Researcher: The target is a glycosyltransferase family A protein from Microcystis aeruginosa: MLASFNQPILSIVSPTIGNFSGYWLQQLLSVQGNVEFILVYPPGTTAAFIADPRVKILYSLYKGETPQRAFGLMNATGQYILALDDDDFVHPDVVSHIPHPQLSHKLSPSRDLSKNT

The starting minibinder is: MKFIVLPREPPDKPGVVRGFIMRVSLEVSKKEADELLEAIREVAKGMGLSMKVYKLSERTYELKFFPIQ

A model of the two together, with the target as the first chain:
Amino acid sequence: MLASFNQPILSIVSPTIGNFSGYWLQQLLSVQGNVEFILVYPPGTTAAFIADPRVKILYSLYKGETPQRAFGLMNATGQYILALDDDDFVHPDVVSHIPHPQLSHKLSPSRDLSKNT
Amino acid sequence: MKFIVLPREPPDKPGVVRGFIMRVSLEVSKKEADELLEAIREVAKGMGLSMKVYKLSERTYELKFFPIQ
């Protein structure tokens, strides 16, 4: 069946311990469109409820921003994935700019580069 | 840290190798990139996947994931 697919266009992966500001959360949730927000908590913590259905709470196997970020990346379902720390911001219309080279992260075509070591 | 991951390939086509590709452009230091790549490898291992890393440019990596045999 060729009905619309419910895959998000963008996953925003944010490692956190839950100490983000209400302002940060408000700005994150202002992002428009078919987006999933993946908040990754360390093991042994309890995330507060967030009433936006686009929010997904994950618990990583190991504490630390890097293990938490990696866990979110590998579990994201969006066509594109943006890593965003819980003190960083994106414009509410970021989805309309994908894939634009002016994003802070370069989207590069595959290239075979021989390393000369 | 901000970066974009390119869309991954669907894994279920007949006759193709099981696995997927993730292309990552990291706007971080080399040390931070190495730490993230190792953490990704560890998560992949827990998912039953091995990972091969190909550096495409100074800040862009291609990660290929394969089932562990």

Modeller: Every structure and change in binding here is predicted, not measured.

Researcher: Are K2S and V43L worth making in the binder as a first step?

Modeller: Probably not; predicted binding falls sharply. Binder K2 lay against target L84 and hydrogen-bonded to the F89 backbone, whereas serine holds no steady contact. In the binder's helix, L43 keeps target A70, F71 and M74 and reaches L61, but the pose shifts. The starting design remains the incumbent.

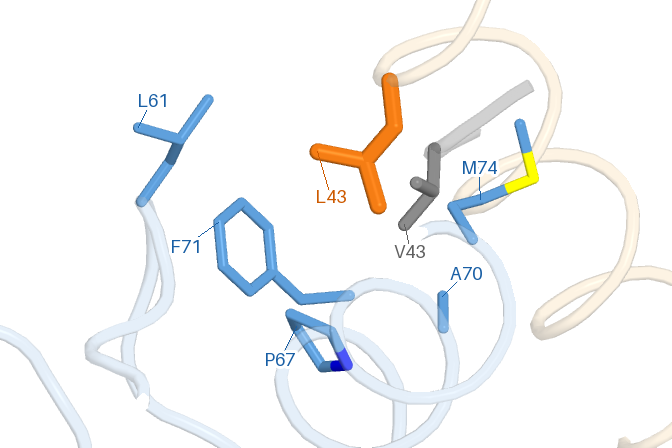
V43L beside target L61, A70, F71 and M74, with the old side chain gray, the new one orange and the target blue. In every panel, a dashed line is a polar contact in that particular model; the text goes by what most predictions agree on, which may be fewer bonds.

Researcher: Is the E35L, A39G variant stronger than the incumbent?

Modeller: No, it is predicted to be much weaker. Position 35 only grazes target T66 either way, but binder positions 39 and 36 both lose their packing there. Glycine removes a methyl group and may also loosen the helix.

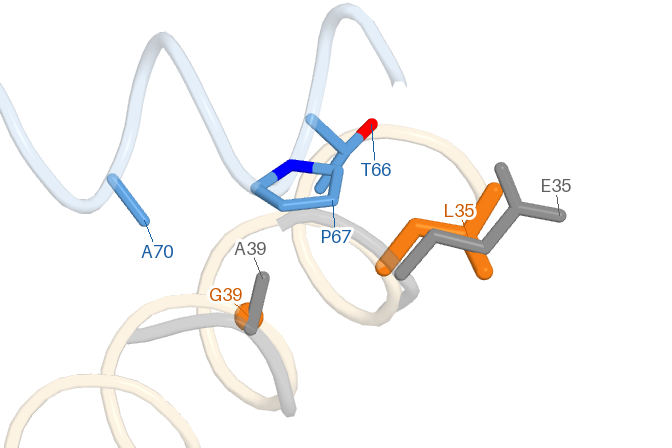
A39G and E35L near target T66, P67 and A70.

Researcher: Do E42P and V43A weaken the interaction?

Modeller: Yes, greatly, in the prediction. The smaller A43 keeps target M74 but loses A70 and F71. Position 42 hardly meets the target, though proline there could distort the binder's helix.

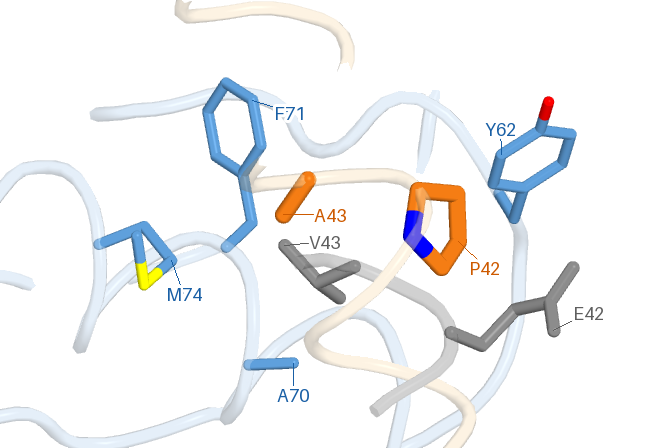
V43A and E42P with target Y62, A70, F71 and M74.

Researcher: How would you tag M1P with L6F: better, worse or tie?

Modeller: Better, as modelled, so both edits enter the incumbent. On the binder's first strand, F6 rests against target Y80, which leucine only brushed, and in the shifted pose binder F20 meets target M74. Proline gives up M1's packing against target R69 and its backbone hydrogen bond to D85. The added aromatic contacts may outweigh that loss, but neither edit is tested alone.

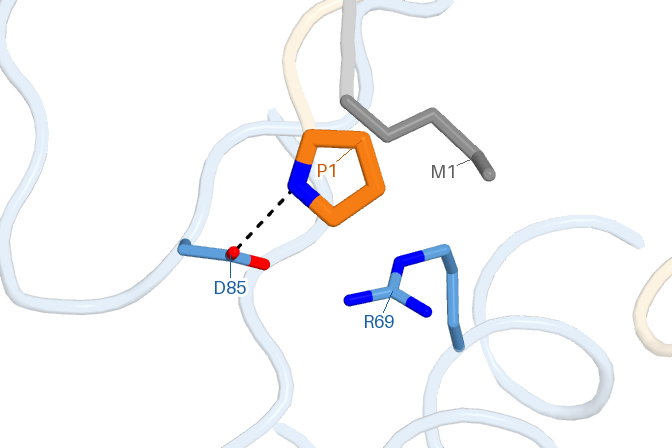
M1P near target R69 and D85.

Researcher: What do P7E and I40L do to binding?

Modeller: They are predicted to impair it. Binder P7 touched target Q79, Y80 and I81, while glutamate keeps only Y80. L40 adds target L73 to A70 and M74, the pose moves, and binder R8 hydrogen-bonds to the target's A76 backbone. These mixed changes don't show which edit costs more.

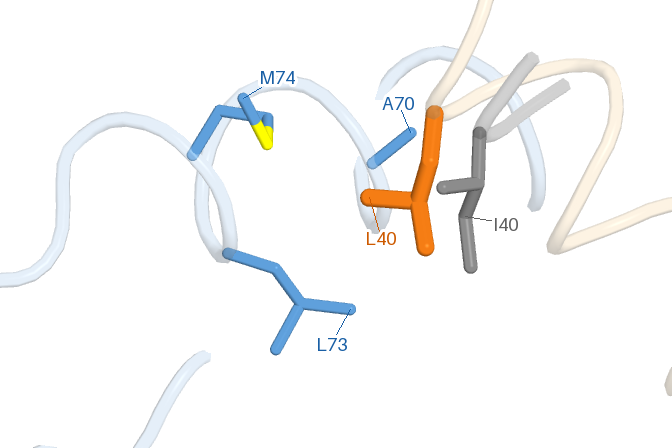
I40L beside target A70, L73 and M74.

Researcher: Is P7E worth pairing with F6L?

Modeller: Probably not; binding is expected to drop. Both positions now merely skim target Q79 and Y80. Binder R8 again finds the target's A76 backbone, but binder F20 leaves target M74 as the pose changes. Thinner packing is a plausible cause.

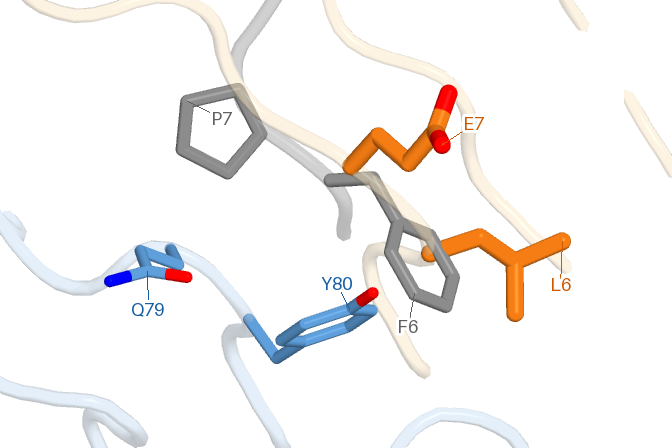
F6L and P7E near target Q79 and Y80, with the old binder laid onto the new pose.

Researcher: Does P7E with F65Y bind more strongly than the incumbent?

Modeller: Yes, it is predicted to, and it becomes the incumbent. E7 keeps only target Y80, and binder F20 loses target M74, but in the new pose binder R8 hydrogen-bonds to the target backbone at A76 and G78, and through its own backbone to Q79. That network may explain the gain. Y65 touches target M74 as phenylalanine did, so its contacts don't reveal why this pairing succeeds where the other P7E pairings fail.

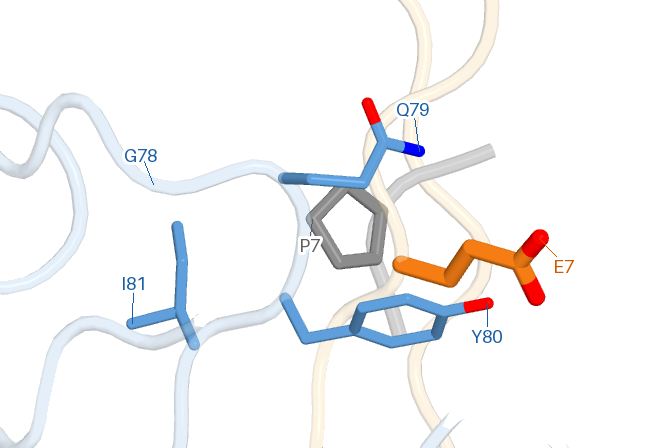
P7E alongside target G78, Q79, Y80 and I81.

Researcher: Does the next step, E7W with V43N, weaken the interaction?

Modeller: Yes, the computed loss is large. W7 keeps target Y80 and adds P101, but N43 loses target M74 and the pose shifts. A polar amide probably sits poorly against the target's nonpolar A70 and F71.

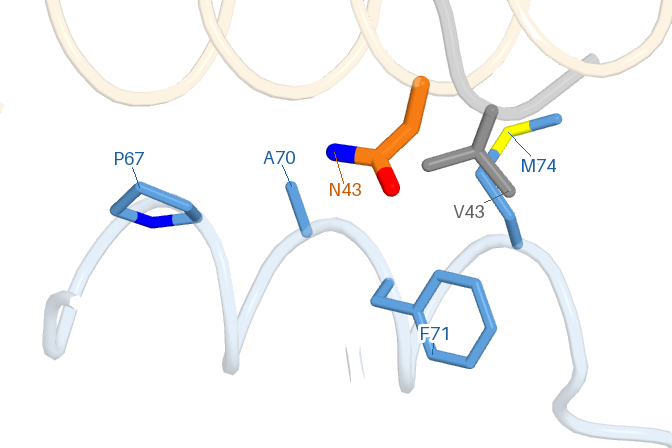
V43N beside target P67, A70, F71 and M74.

Researcher: Better, worse or tie for I4N with A39I?

Modeller: Far worse in the prediction, with no reliable pose. In the incumbent, I4 shares a backbone hydrogen bond with target A83, and A39 sits against target T66. Asparagine may unsettle the strand, or isoleucine may crowd the helix contact.

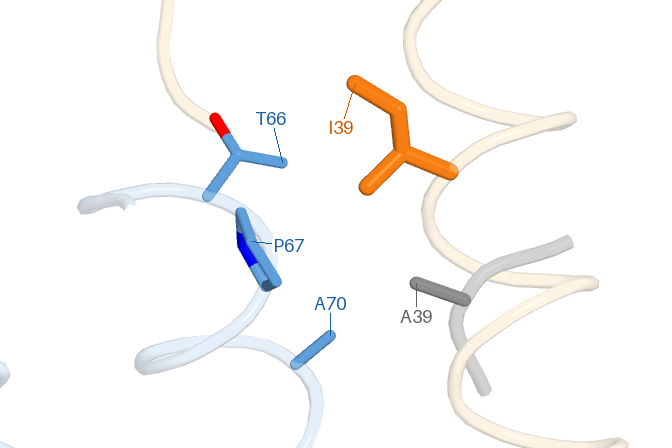
A39I near target T66, P67 and A70.

Researcher: Explain what L36F and A39V do to binding.

Modeller: They severely impair modelled binding. F36 trades target L73 for T66, and V39 adds target P67. The binder shifts: its F3 gains packing, but its I4 and F6 lose their backbone hydrogen bonds to target A83 and I81. Extra bulk on the helix may be displacing the strand.

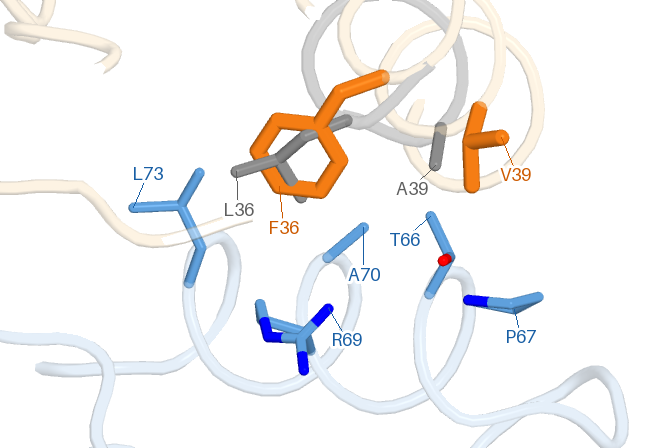
L36F and A39V with target T66, P67, R69, A70 and L73.

Researcher: Would I40E with A44F be worthwhile?

Modeller: Probably not; predicted binding plunges, and no placement is trustworthy. Binder I40 covered target A70 and M74, where burying a charge should be costly. Binder A44 only grazed M74, yet there may be no room for a ring.

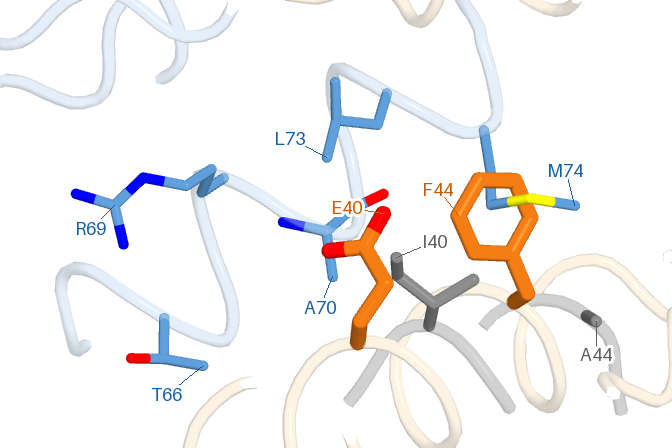
I40E and A44F near target A70, L73 and M74, with the variant laid onto the earlier pose.

Researcher: Is the L36R, A39N variant a stronger binder?

Modeller: No, it is expected to be far weaker, and its pose is uncertain. Binder L36 lay across target R69, A70 and L73. Arginine would bring a positive charge near R69, while asparagine needs more space than alanine beside target T66.

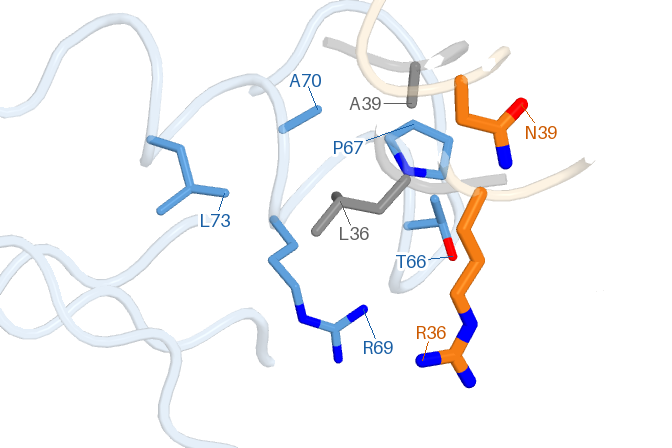
L36R and A39N near target T66, R69, A70 and L73, with the variant laid onto the earlier pose.

Researcher: Do L36Y and M47S weaken the interaction?

Modeller: Yes, heavily, by prediction, leaving no dependable pose to inspect. Tyrosine may be too large for position 36, as phenylalanine may be, and serine is probably too short to replace binder M47 against target M74.

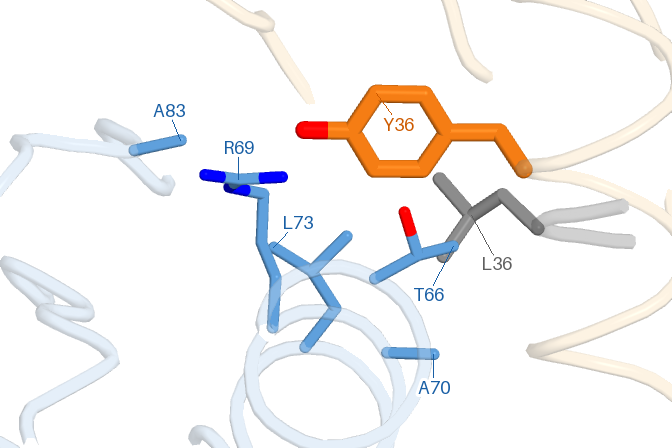
L36Y among target T66, R69, A70, L73 and A83.

Researcher: Which tag fits F6E with Y65F: better, worse or tie?

Modeller: Worse, by a wide predicted margin. In the incumbent's pose, F6 lies against target L73 and I81 and pairs backbones with I81. Glutamate keeps only the I81 packing, and hydrogen bonds from binder I4 and R8 are also lost, though I4 gains packing. Charge seems ill suited here, but the reversal at 65, which still touches target M74, may contribute.

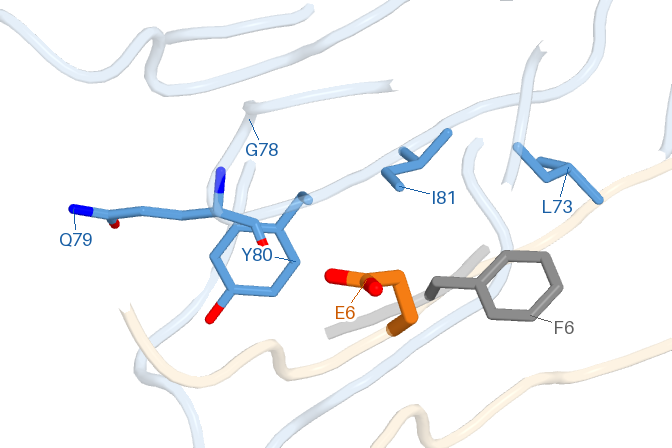
F6E beside target L73, Q79, Y80 and I81.

Researcher: How do R8H and V43I affect binding?

Modeller: They cut predicted binding steeply. Histidine keeps none of arginine's hydrogen bonds to target A76, G78 and Q79. The strand rearranges, with binder F3 replacing I4 opposite target A83, and binder F6 losing its bond to target I81. I43 keeps valine's partners, which points toward R8H without isolating it.

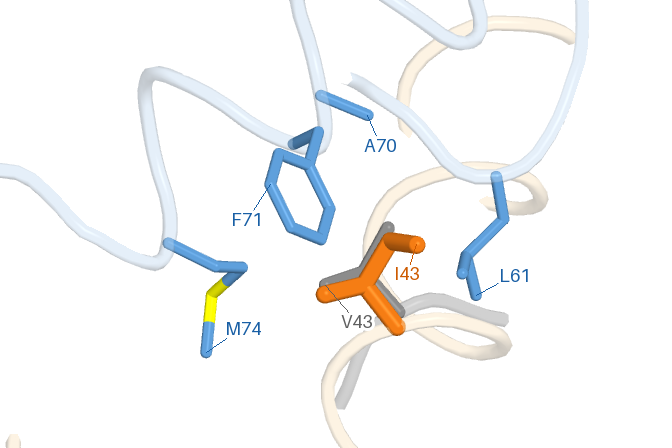
V43I beside target L61, A70, F71 and M74.

Researcher: Is F6L with E7F worth it?

Modeller: Not for binding; little change is expected, and the incumbent stays. L6 preserves the packing against target L73 and I81 and the backbone bond, so this pose apparently needs no ring there. F7 adds target Q79 to Y80 without evident benefit.

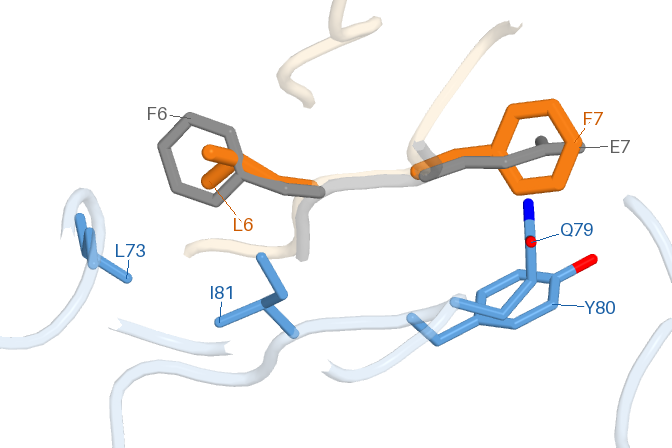
F6L and E7F with target L73, Q79, Y80 and I81.

Researcher: Is F6M with R18T stronger than the incumbent?

Modeller: No, it is modelled as about equivalent, so neither edit is kept. Methionine, also hydrophobic, retains the contacts with target L73 and I81. On the binder's second strand, threonine drops R18's hydrogen bond to the target's M74 backbone, suggesting that bond is dispensable.

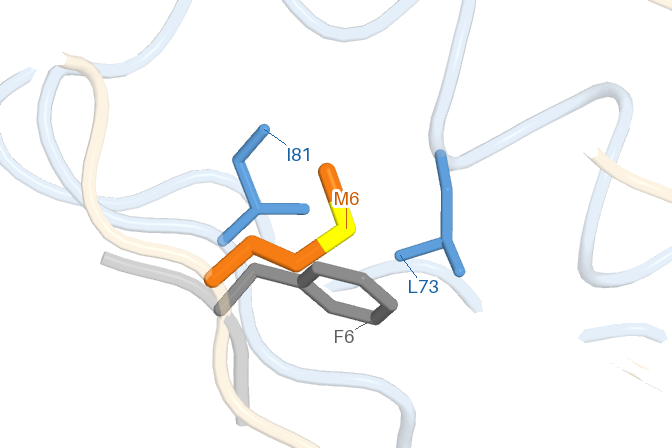
F6M beside target L73 and I81.

Researcher: Does F6L with V43F weaken the interaction?

Modeller: Yes, a large loss is predicted. L6 again holds its contacts, but F43 swaps target A70 for L61, the pose moves, and binder M47 leaves target M74. Since F6L is tolerated alongside E7F, the bulky ring at 43 is the likelier cause.

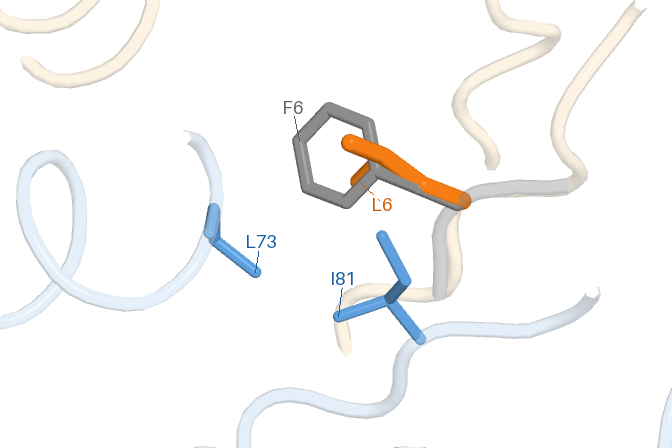
F6L near target L73 and I81, with the old binder laid onto the new pose.

Researcher: Which design is best overall?

Modeller: The one carrying M1P, L6F, P7E and F65Y, which has a confidently modelled interface and is predicted to bind far better than the start: PKFIVFEREPPDKPGVVRGFIMRVSLEVSKKEADELLEAIREVAKGMGLSMKVYKLSERTYELKYFPIQ

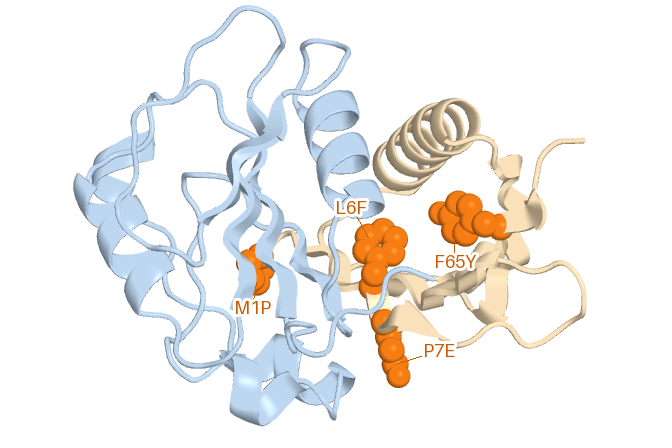
The final complex, with the target pale blue, the binder pale orange and the side chains that differ from the start as orange spheres.

Researcher: What does this target want from a binder?

Modeller: The predictions favor a binder strand whose positions 4, 6 and 8 pair backbones with target A83, I81 and Q79. Position 6 suits a hydrophobic side chain, with phenylalanine, leucine or methionine serving in the final pose. Arginine at 8 reaches the target backbone at A76 and G78, while positions 7 and 18 seem more forgiving.

They also favor a closely fitting, nonpolar helix face against the target helix from T66 to M74: binder L36, a small A39, I40, V43 and M47, with binder Y65 also against target M74. The edits came in pairs, so individual blame is inferred, but the predictions argue against charge at binder position 6, losing R8, polar or aromatic replacements on that helix face, resizing 39 or 43, and glycine or proline within the helix.